The starting design is a nanobody that lies against a largely helical face of its target, 3-isopropylmalate dehydratase from Flavobacteriaceae, with CDR2 making much of the contact. Nothing here has been through an assay: the structures and every effect on binding are a model's predictions.

Target sequence (possibly a single domain): MIQIKDKNGENVEVANLTQAIEQADYFRNFAHSDKLFEKFDRKRQAYWQDMYEKLVAISNLDVEQTKK

Starting nanobody: QVQLVESGGGLVQAGGSLRLSCAASGNTLGNYIVGWYRQTPGSQRELVATILRLSGFTAGNTNYVDSVKGRFTISGDNAKNTVYLQMSSLKPEDTAVYYCNLQLFDRGGRPTDAYWGQGTQVTVSS

Modelled complex:
Amino acid sequence: MIQIKDKNGENVEVANLTQAIEQADYFRNFAHSDKLFEKFDRKRQAYWQDMYEKLVAISNLDVEQTKK
Amino acid sequence: QVQLVESGGGLVQAGGSLRLSCAASGNTLGNYIVGWYRQTPGSQRELVATILRLSGFTAGNTNYVDSVKGRFTISGDNAKNTVYLQMSSLKPEDTAVYYCNLQLFDRGGRPTDAYWGQGTQVTVSS
Repeated sequence: MIQIKDKNGENVEVANLTQAIEQADYFRNFAHSDKLFEKFDRKRQAYWQDMYEKLVAISNLDVEQTKK
Repeated sequence: QVQLVESGGGLVQAGGSLRLSCAASGNTLGNYIVGWYRQTPGSQRELVATILRLSGFTAGNTNYVDSVKGRFTISGDNAKNTVYLQMSSLKPEDTAVYYCNLQLFDRGGRPTDAYWGQGTQVTVSS
């Protein structure tokens, strides 16, 4: 069972690594055009950027291990 | 089509508690974000809390604005297609009309349909 400590220091359990990477990739680039969401969007993008990097790192470790 | 029904508003004394519900009818919820917003007359709606559920993760991802952290809790019950906002330690400044917003996403996280509820009044007396 894959668990990651997120940017807030909380443990997050990954249900599907491939989907999680795709979803984190989307949300790290997502922003509303409406200024009502500007502060929310910045915080969410930073959160999902951090999550994306951790998920990709796990995926790369799995590939390197399976090559051997 | 999805219809959202808010409930649970009312009058409460400062320090009291209320639980708001946002029930979705229609399609089964998959990947989504539900946000609770509030609005006072003459002001723009402000975000209060969100819960994001994505198929890549087992638990929902919750976020709160600073003014409600520690007092409000957002949660979901996917079996009932309902999202809750538990409000505790209520203050007069929490008085507002509370709206839920549902944004659906496809498997890849792209937004699809979005919906607003009609709102429920919360009044906190001093």

Numbering runs sequentially along each chain, not by an antibody scheme. In CDR2, Leu52 and Leu54 rest on target Phe27 and Trp48, and Phe57 sits among target Val12, Ala20, Trp48 and Met51. Ser55 hydrogen-bonds to target Gln19 and Gln23, while Gly56 and Thr58 pair backbone to backbone with target Ala15, Asn16 and Glu13. CDR3 reaches target Gln23, Tyr26, Phe27 and Phe30, and the framework meets target Phe37, Phe40, Arg44 and Tyr47. Each design below mutates the best nanobody so far, the parent, and is compared with it.

For p.Gly30Thr/p.Gln103Glu, the predicted outcome is a gain of affinity. Neither position, in CDR1 and CDR3 respectively, holds a steady contact with the target before or after. The neighbouring Asn31 does acquire a hydrogen bond to target Gln23, so the effect may be indirect, but we cannot assign it to either mutation. Both carry forward.

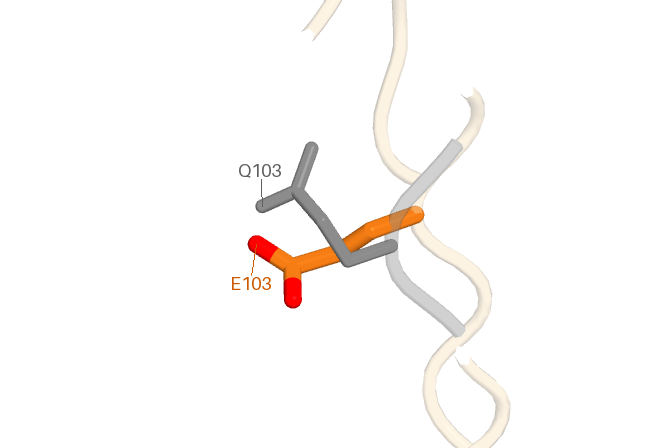
Close-up of p.Gln103Glu, with the old side chain gray and the new one orange; target residues are blue in these views, though none is near enough to be drawn here. Here and below, any dashes link polar atoms that lie close in one sampled model; only those that persist from model to model count as bonds in the text.

With p.Pro111Val, the nanobody is predicted to bind about as well as before. The CDR3 proline rests against target Tyr26, whereas valine only grazes it. That packing apparently contributes little, and the parent stays as it is.

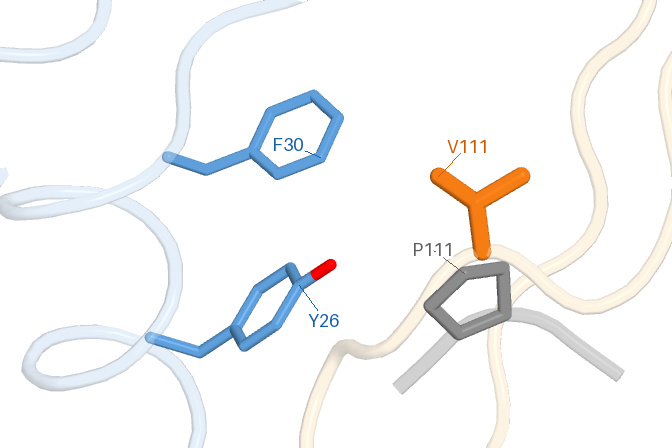
Position 111 in p.Pro111Val, beside target Tyr26 and Phe30.

For p.Thr58Ser/p.Gly109Val, the model expects binding to rise. Ser58 keeps the backbone pairing and packing with target Glu13 but lets go of Ala15. In CDR3, where glycine only brushed the target, Val109 lays a small hydrophobic side chain on target Gln23 and Tyr26. The binder's Ile33 and Gln44 also pick up target Phe27 and Leu36, respectively. The valine is a tempting explanation, though this pair cannot establish it. The design becomes the parent.

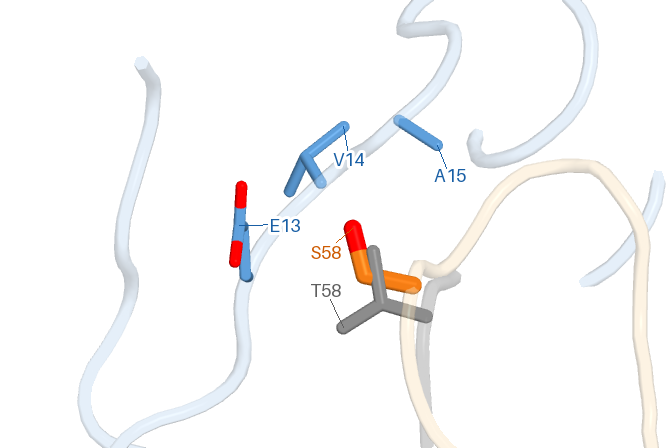
The p.Thr58Ser mutation, with target Glu13, Val14 and Ala15.

Think of p.Gly56Trp as a large downgrade to predicted binding. Gly56 brings the CDR2 backbone close enough to hydrogen-bond with target Ala15, Asn16 and Gln23. With tryptophan, the model cannot place the nanobody reliably, probably because so close an approach leaves no room for an indole. Glycine stays.

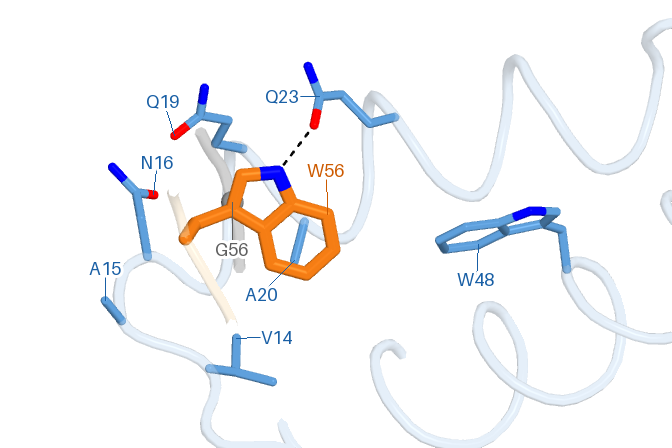
The p.Gly56Trp site among target Val14, Ala15, Asn16, Gln19, Ala20, Gln23 and Trp48.

The p.Ser55Ala/p.Pro111Arg variant is predicted to bind about as strongly as the parent. Alanine has no hydroxyl, and the hydrogen bonds from position 55 to target Gln19 and Gln23 go. Meanwhile Arg111 trades proline's packing on target Tyr26 for a backbone hydrogen bond to it. The mutations could both be neutral or could cancel out, and the pair is not adopted.

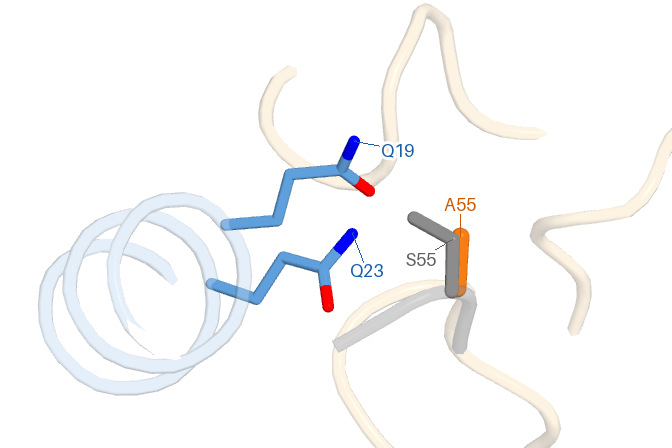
The p.Ser55Ala half of the pair, next to target Gln19 and Gln23.

The modelled affinity of p.Ser55Ala alone comes out behind the parent's. Again the bonds to target Gln19 and Gln23 give way to glancing contact, and the binder's Gln44 also leaves target Leu36. Glutamine amides make good partners for a hydroxyl, which likely explains the preference for serine, so it is retained. By inference, Arg111 was offsetting this loss in the previous design.

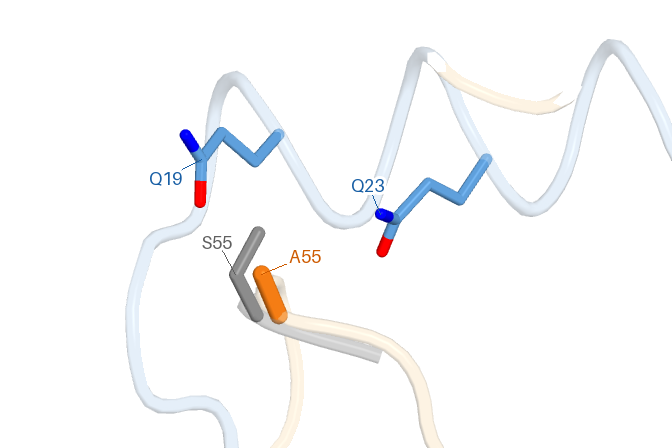
The single mutation p.Ser55Ala, facing target Gln19 and Gln23.

The prediction for p.Phe57Leu/p.Arg107Gly is a large loss of affinity. Leu57 still meets target Val12, Ala20 and Trp48 and adds Val14, but no longer reaches Met51. The backbone hydrogen bond at position 107 moves from target Gln23 to Gln19, and the binder's Asn61 loses its bond to target Tyr47. Either a poorly filled pocket or a looser CDR3 could be responsible. Neither mutation is kept.

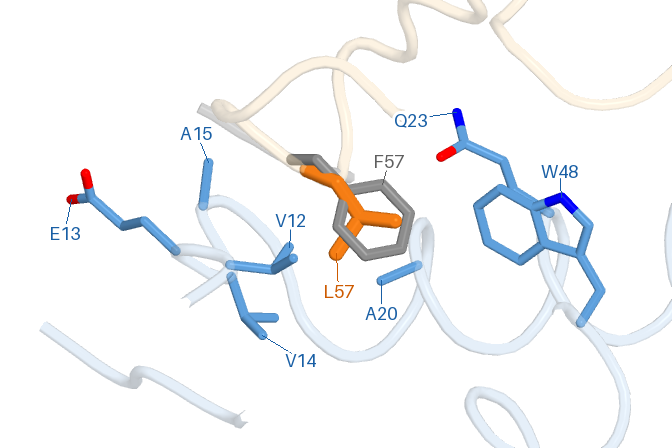
Position 57 in p.Phe57Leu, with target Val12, Ala20, Trp48 and their neighbours.

Making p.Ile33Leu/p.Leu54Arg leaves the nanobody binding far worse in the prediction. In the parent, both residues lie on target Phe27, and Leu54 also touches target Gln23 and Trp48; the variant has no dependable placement. A charged arginine seems ill suited to that aromatic patch, but the CDR1 mutation may share the blame. The parent stands.

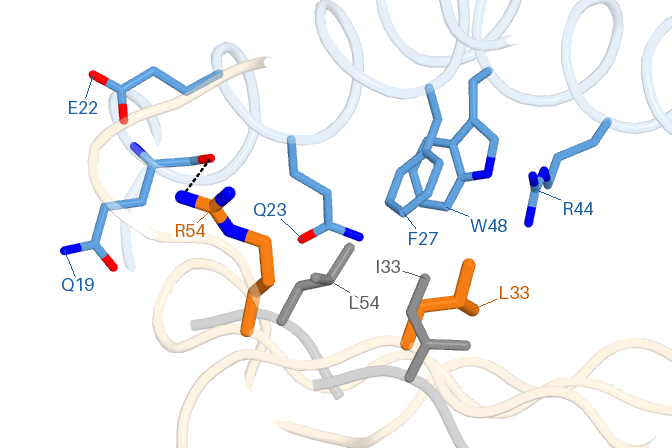
The p.Ile33Leu/p.Leu54Arg pair near target Gln23, Phe27, Arg44 and Trp48.

For p.Leu54Ile, binding is expected to fall steeply. Leucine's fit against target Gln23, Phe27 and Trp48 gives way to a complex the model cannot settle on. Isoleucine is just as large and hydrophobic but branches nearer the backbone, so the site appears to select for shape as well as greasiness. Leu54 remains.

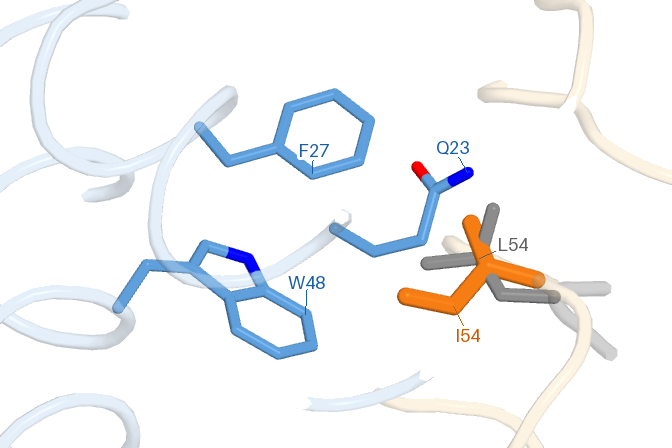
The p.Leu54Ile mutation against target Gln23, Phe27 and Trp48.

The mutation p.Ile33Phe counts as an upgrade to predicted binding. This CDR1 residue switches from target Phe27 to target Phe40, plausibly because the longer, flat side chain can reach that ring and pack well against it. The binder's Glu103 also gains a hydrogen bond to target His32, while its Gln44 comes off target Leu36. Phe33 joins the parent.

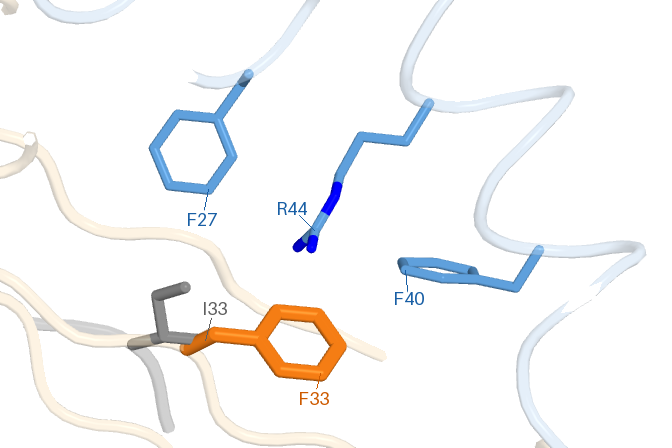
The p.Ile33Phe mutation, with target Phe27, Phe40 and Arg44.

In the model, p.Phe57Tyr/p.Val109Tyr binds the target roughly as strongly as the parent does. Tyr57 preserves the phenylalanine's contacts, adds target Leu55 and hydrogen-bonds to the backbone of target Ala20. Tyr109 finds no lasting partner where valine lay on target Glu22, Gln23 and Tyr26, and the binder's Arg107 loses its backbone bond to target Gln23. The pocket evidently accommodates tyrosine, but a gain there could be masking a loss in CDR3. The parent is unchanged.

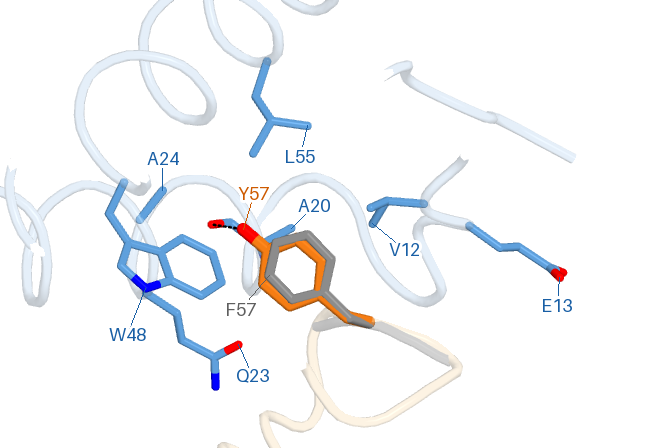
The p.Phe57Tyr mutation amid target Val12, Ala20, Trp48, Leu55 and nearby residues.

Set against the parent, p.Pro111Arg comes out ahead in computed affinity. Proline simply rests on target Tyr26; arginine makes a backbone hydrogen bond to it and packs against target Phe30. Replacing proline frees a backbone NH, and a long side chain can lie along an aromatic ring. Since valine also has that NH and brought no gain, arginine's reach probably matters. It carries forward.

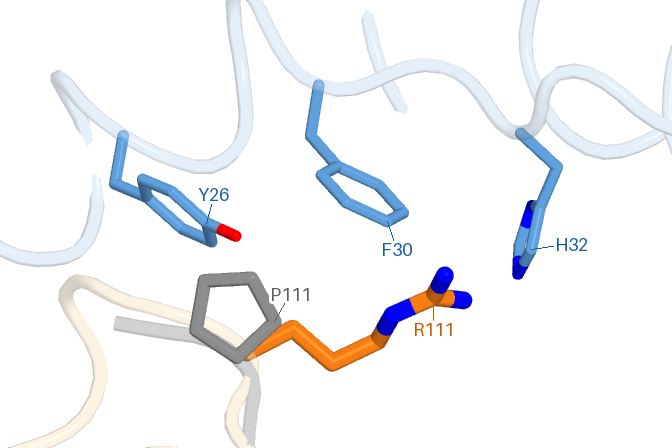
The p.Pro111Arg mutation beside target Tyr26, Phe30 and His32.

For p.Gly56Gln/p.Gly108Trp, the model predicts a loss of affinity. Gln56 keeps hydrogen bonds to target Ala15, Asn16 and Gln23, and adds one to Gln19 along with some packing. However, the binder's Ser55 loses its own bond to target Gln19, Asn61 loses its bond to target Tyr47, and Phe33 moves from target Phe40 to His32 and Phe37. Trp108 makes no steady contact where glycine skimmed the surface. The new contacts may come at the expense of better ones, though either mutation could be the cause, and both glycines stay.

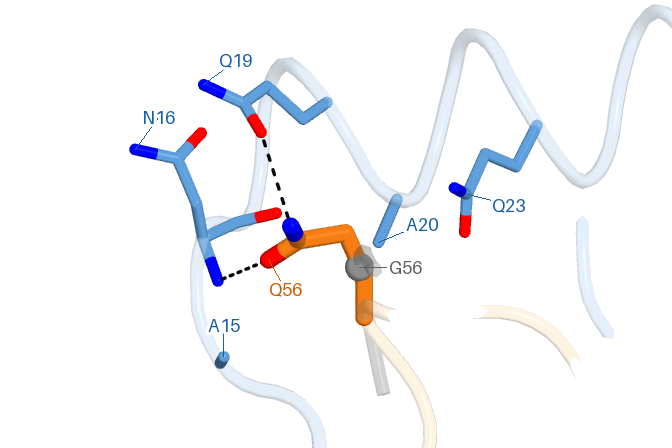
The p.Gly56Gln mutation, with target Ala15, Asn16, Gln19, Ala20 and Gln23.

The reversion p.Val109Gly is predicted to make the nanobody bind worse. Valine's packing on target Glu22, Gln23 and Tyr26 dwindles to a light touch, and new contacts from the binder's Arg107 and Arg110 do not make up for it. This isolates a contribution from Val109, presumably through covering that helical surface or steadying the loop, and the valine is kept.

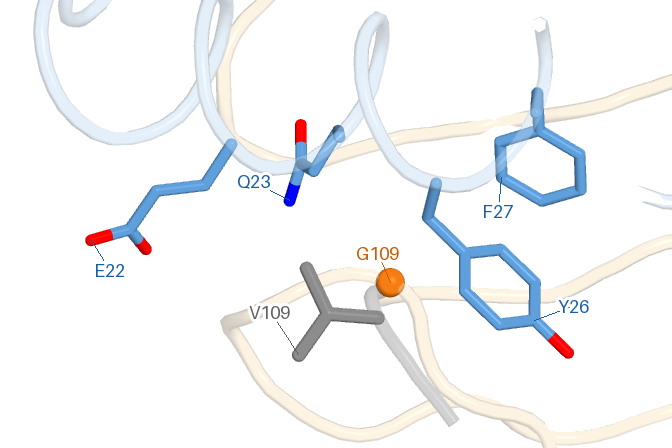
The p.Val109Gly mutation over target Glu22, Gln23, Tyr26 and Phe27.

With p.Gly56Val/p.Val109Gly, expected binding drops sharply. Val56 presses on target Asn16, Gln19 and Ala20, and of the glycine's backbone bonds keeps only that to target Ala15. The whole nanobody shifts: Gly109 ends up near target Phe30, Ala31 and His32, Phe33 leaves target Phe40, and Ser55 loses its bond to target Gln19. Because the reversion at 109 cost less alone, the branched residue at 56 probably adds damage by crowding the backbone pairing. The design is set aside.

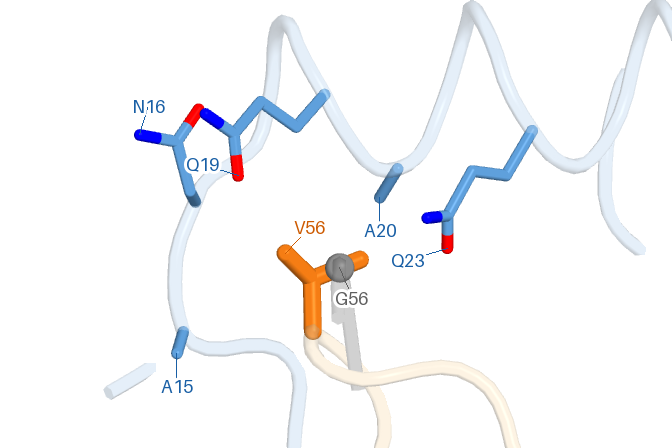
The p.Gly56Val mutation next to target Ala15, Asn16, Gln19, Ala20 and Gln23.

By the model's reckoning, p.Phe57Ile is a major downgrade to binding. Isoleucine touches everything phenylalanine did, plus target Val14 and Leu55. Around it, though, the binder's Ser58 and Ala59 rearrange their contacts, and Asn61 comes away from target Tyr47. Touching more residues need not mean fitting better, and a branched aliphatic group seems a poor substitute for the flat ring. Phe57 stays.

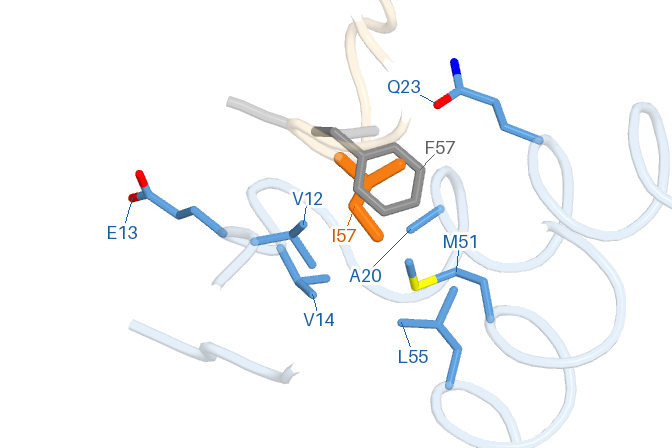
The p.Phe57Ile mutation among target Val12, Val14, Ala20, Met51, Leu55 and their neighbours.

The p.Phe57Asn variant is predicted to bind far less strongly than the parent. Phenylalanine's packing on target Val12, Ala20, Trp48 and Met51 is replaced by no trustworthy arrangement at all. A small polar amide would underfill this hydrophobic pocket and be costly to bury, and it is not taken forward.

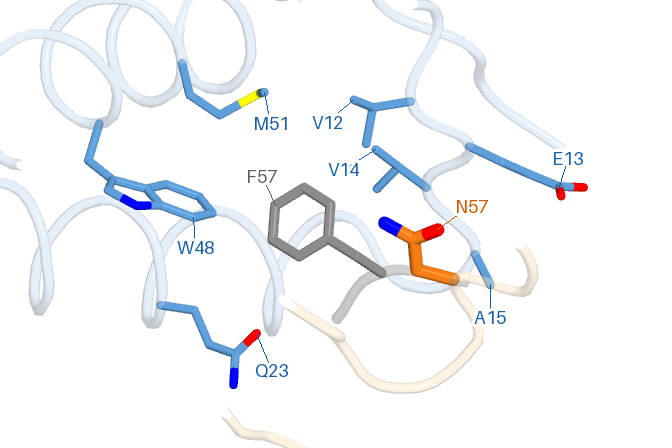
The p.Phe57Asn site, with target Val12, Trp48, Met51 and surrounding residues.

On its own, p.Phe57Leu comes out far behind the parent in predicted affinity. As before, leucine gains target Val14 and misses Met51; this time the binder's Val109 also loses target Tyr26. So the mutation is harmful without any change at 107. Taken with isoleucine, asparagine and the tolerated tyrosine, this suggests that the pocket needs an aromatic ring, and the parent keeps its own.

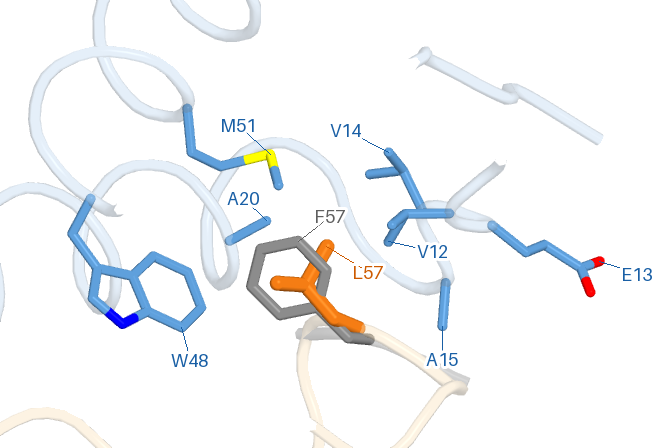
The single mutation p.Phe57Leu, with target Val12, Val14, Ala20, Trp48, Met51 and adjacent residues.

For p.Thr50Ile, the predicted outcome is a severe loss of affinity. Both side chains, at the base of CDR2, contact target Phe40, so that contact alone does not explain it. The nanobody shifts, however: its Tyr37 loses packing on target Leu36, Glu103 loses packing on target His32, and Arg107 loses its backbone bond to target Gln23. Extra bulk or the missing hydroxyl may upset how it seats. Threonine is retained.

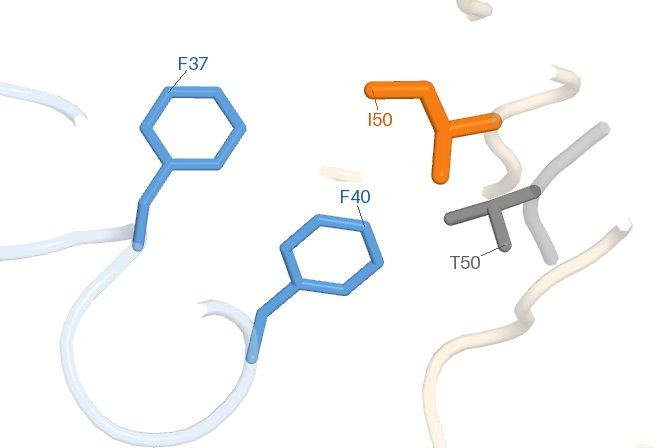
The p.Thr50Ile mutation beside target Phe37 and Phe40.

The best design overall is the one made by adding p.Pro111Arg alone, which carries p.Gly30Thr/p.Ile33Phe/p.Thr58Ser/p.Gln103Glu/p.Gly109Val/p.Pro111Arg relative to the start. It is predicted to bind far better than the starting nanobody, and its interface is modelled with confidence.

Final nanobody: QVQLVESGGGLVQAGGSLRLSCAASGNTLTNYFVGWYRQTPGSQRELVATILRLSGFSAGNTNYVDSVKGRFTISGDNAKNTVYLQMSSLKPEDTAVYYCNLELFDRGVRRTDAYWGQGTQVTVSS

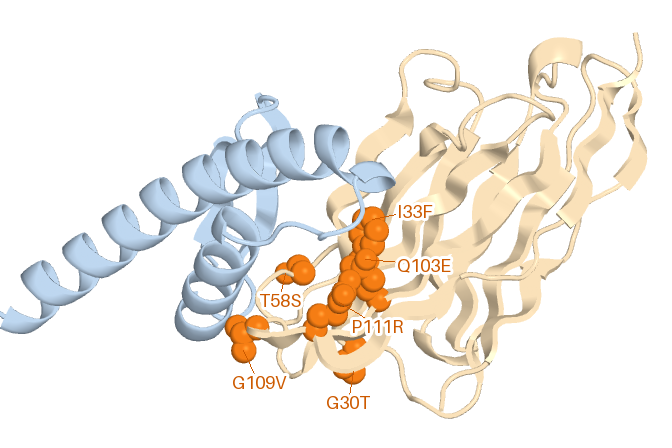
The whole final complex, with the target pale blue, the binder pale orange and the side chains that differ from the start as orange spheres.

What the predictions favor against this target is, first, a closely fitted CDR2. That means leucine at 54 on target Phe27 and Trp48, a serine hydroxyl at 55 for target Gln19 and Gln23, and glycine at 56 to let the backbones pair. Position 57 wants an aromatic ring among target Val12, Ala20, Trp48 and Met51: phenylalanine, or possibly tyrosine, which was seen only alongside another mutation. Position 58 continues the backbone pairing with target Glu13 as either serine or threonine, and threonine at 50 suits target Phe40.

Around that core, the predictions reward covering the target's other aromatic residues, with phenylalanine at 33 for target Phe40, valine at 109 along target Glu22, Gln23 and Tyr26, and arginine at 111 for target Tyr26 and Phe30. Glu103 bonds to target His32 in the final model, although its contribution was never isolated. The predictions argue against adding a side chain at 56, putting aliphatic or small polar residues at 57, and stripping away the hydroxyl at 55 or the side chain at 109. They also warn against seemingly mild swaps to isoleucine at 50 or 54, where hydrophobicity appears to be no substitute for fit.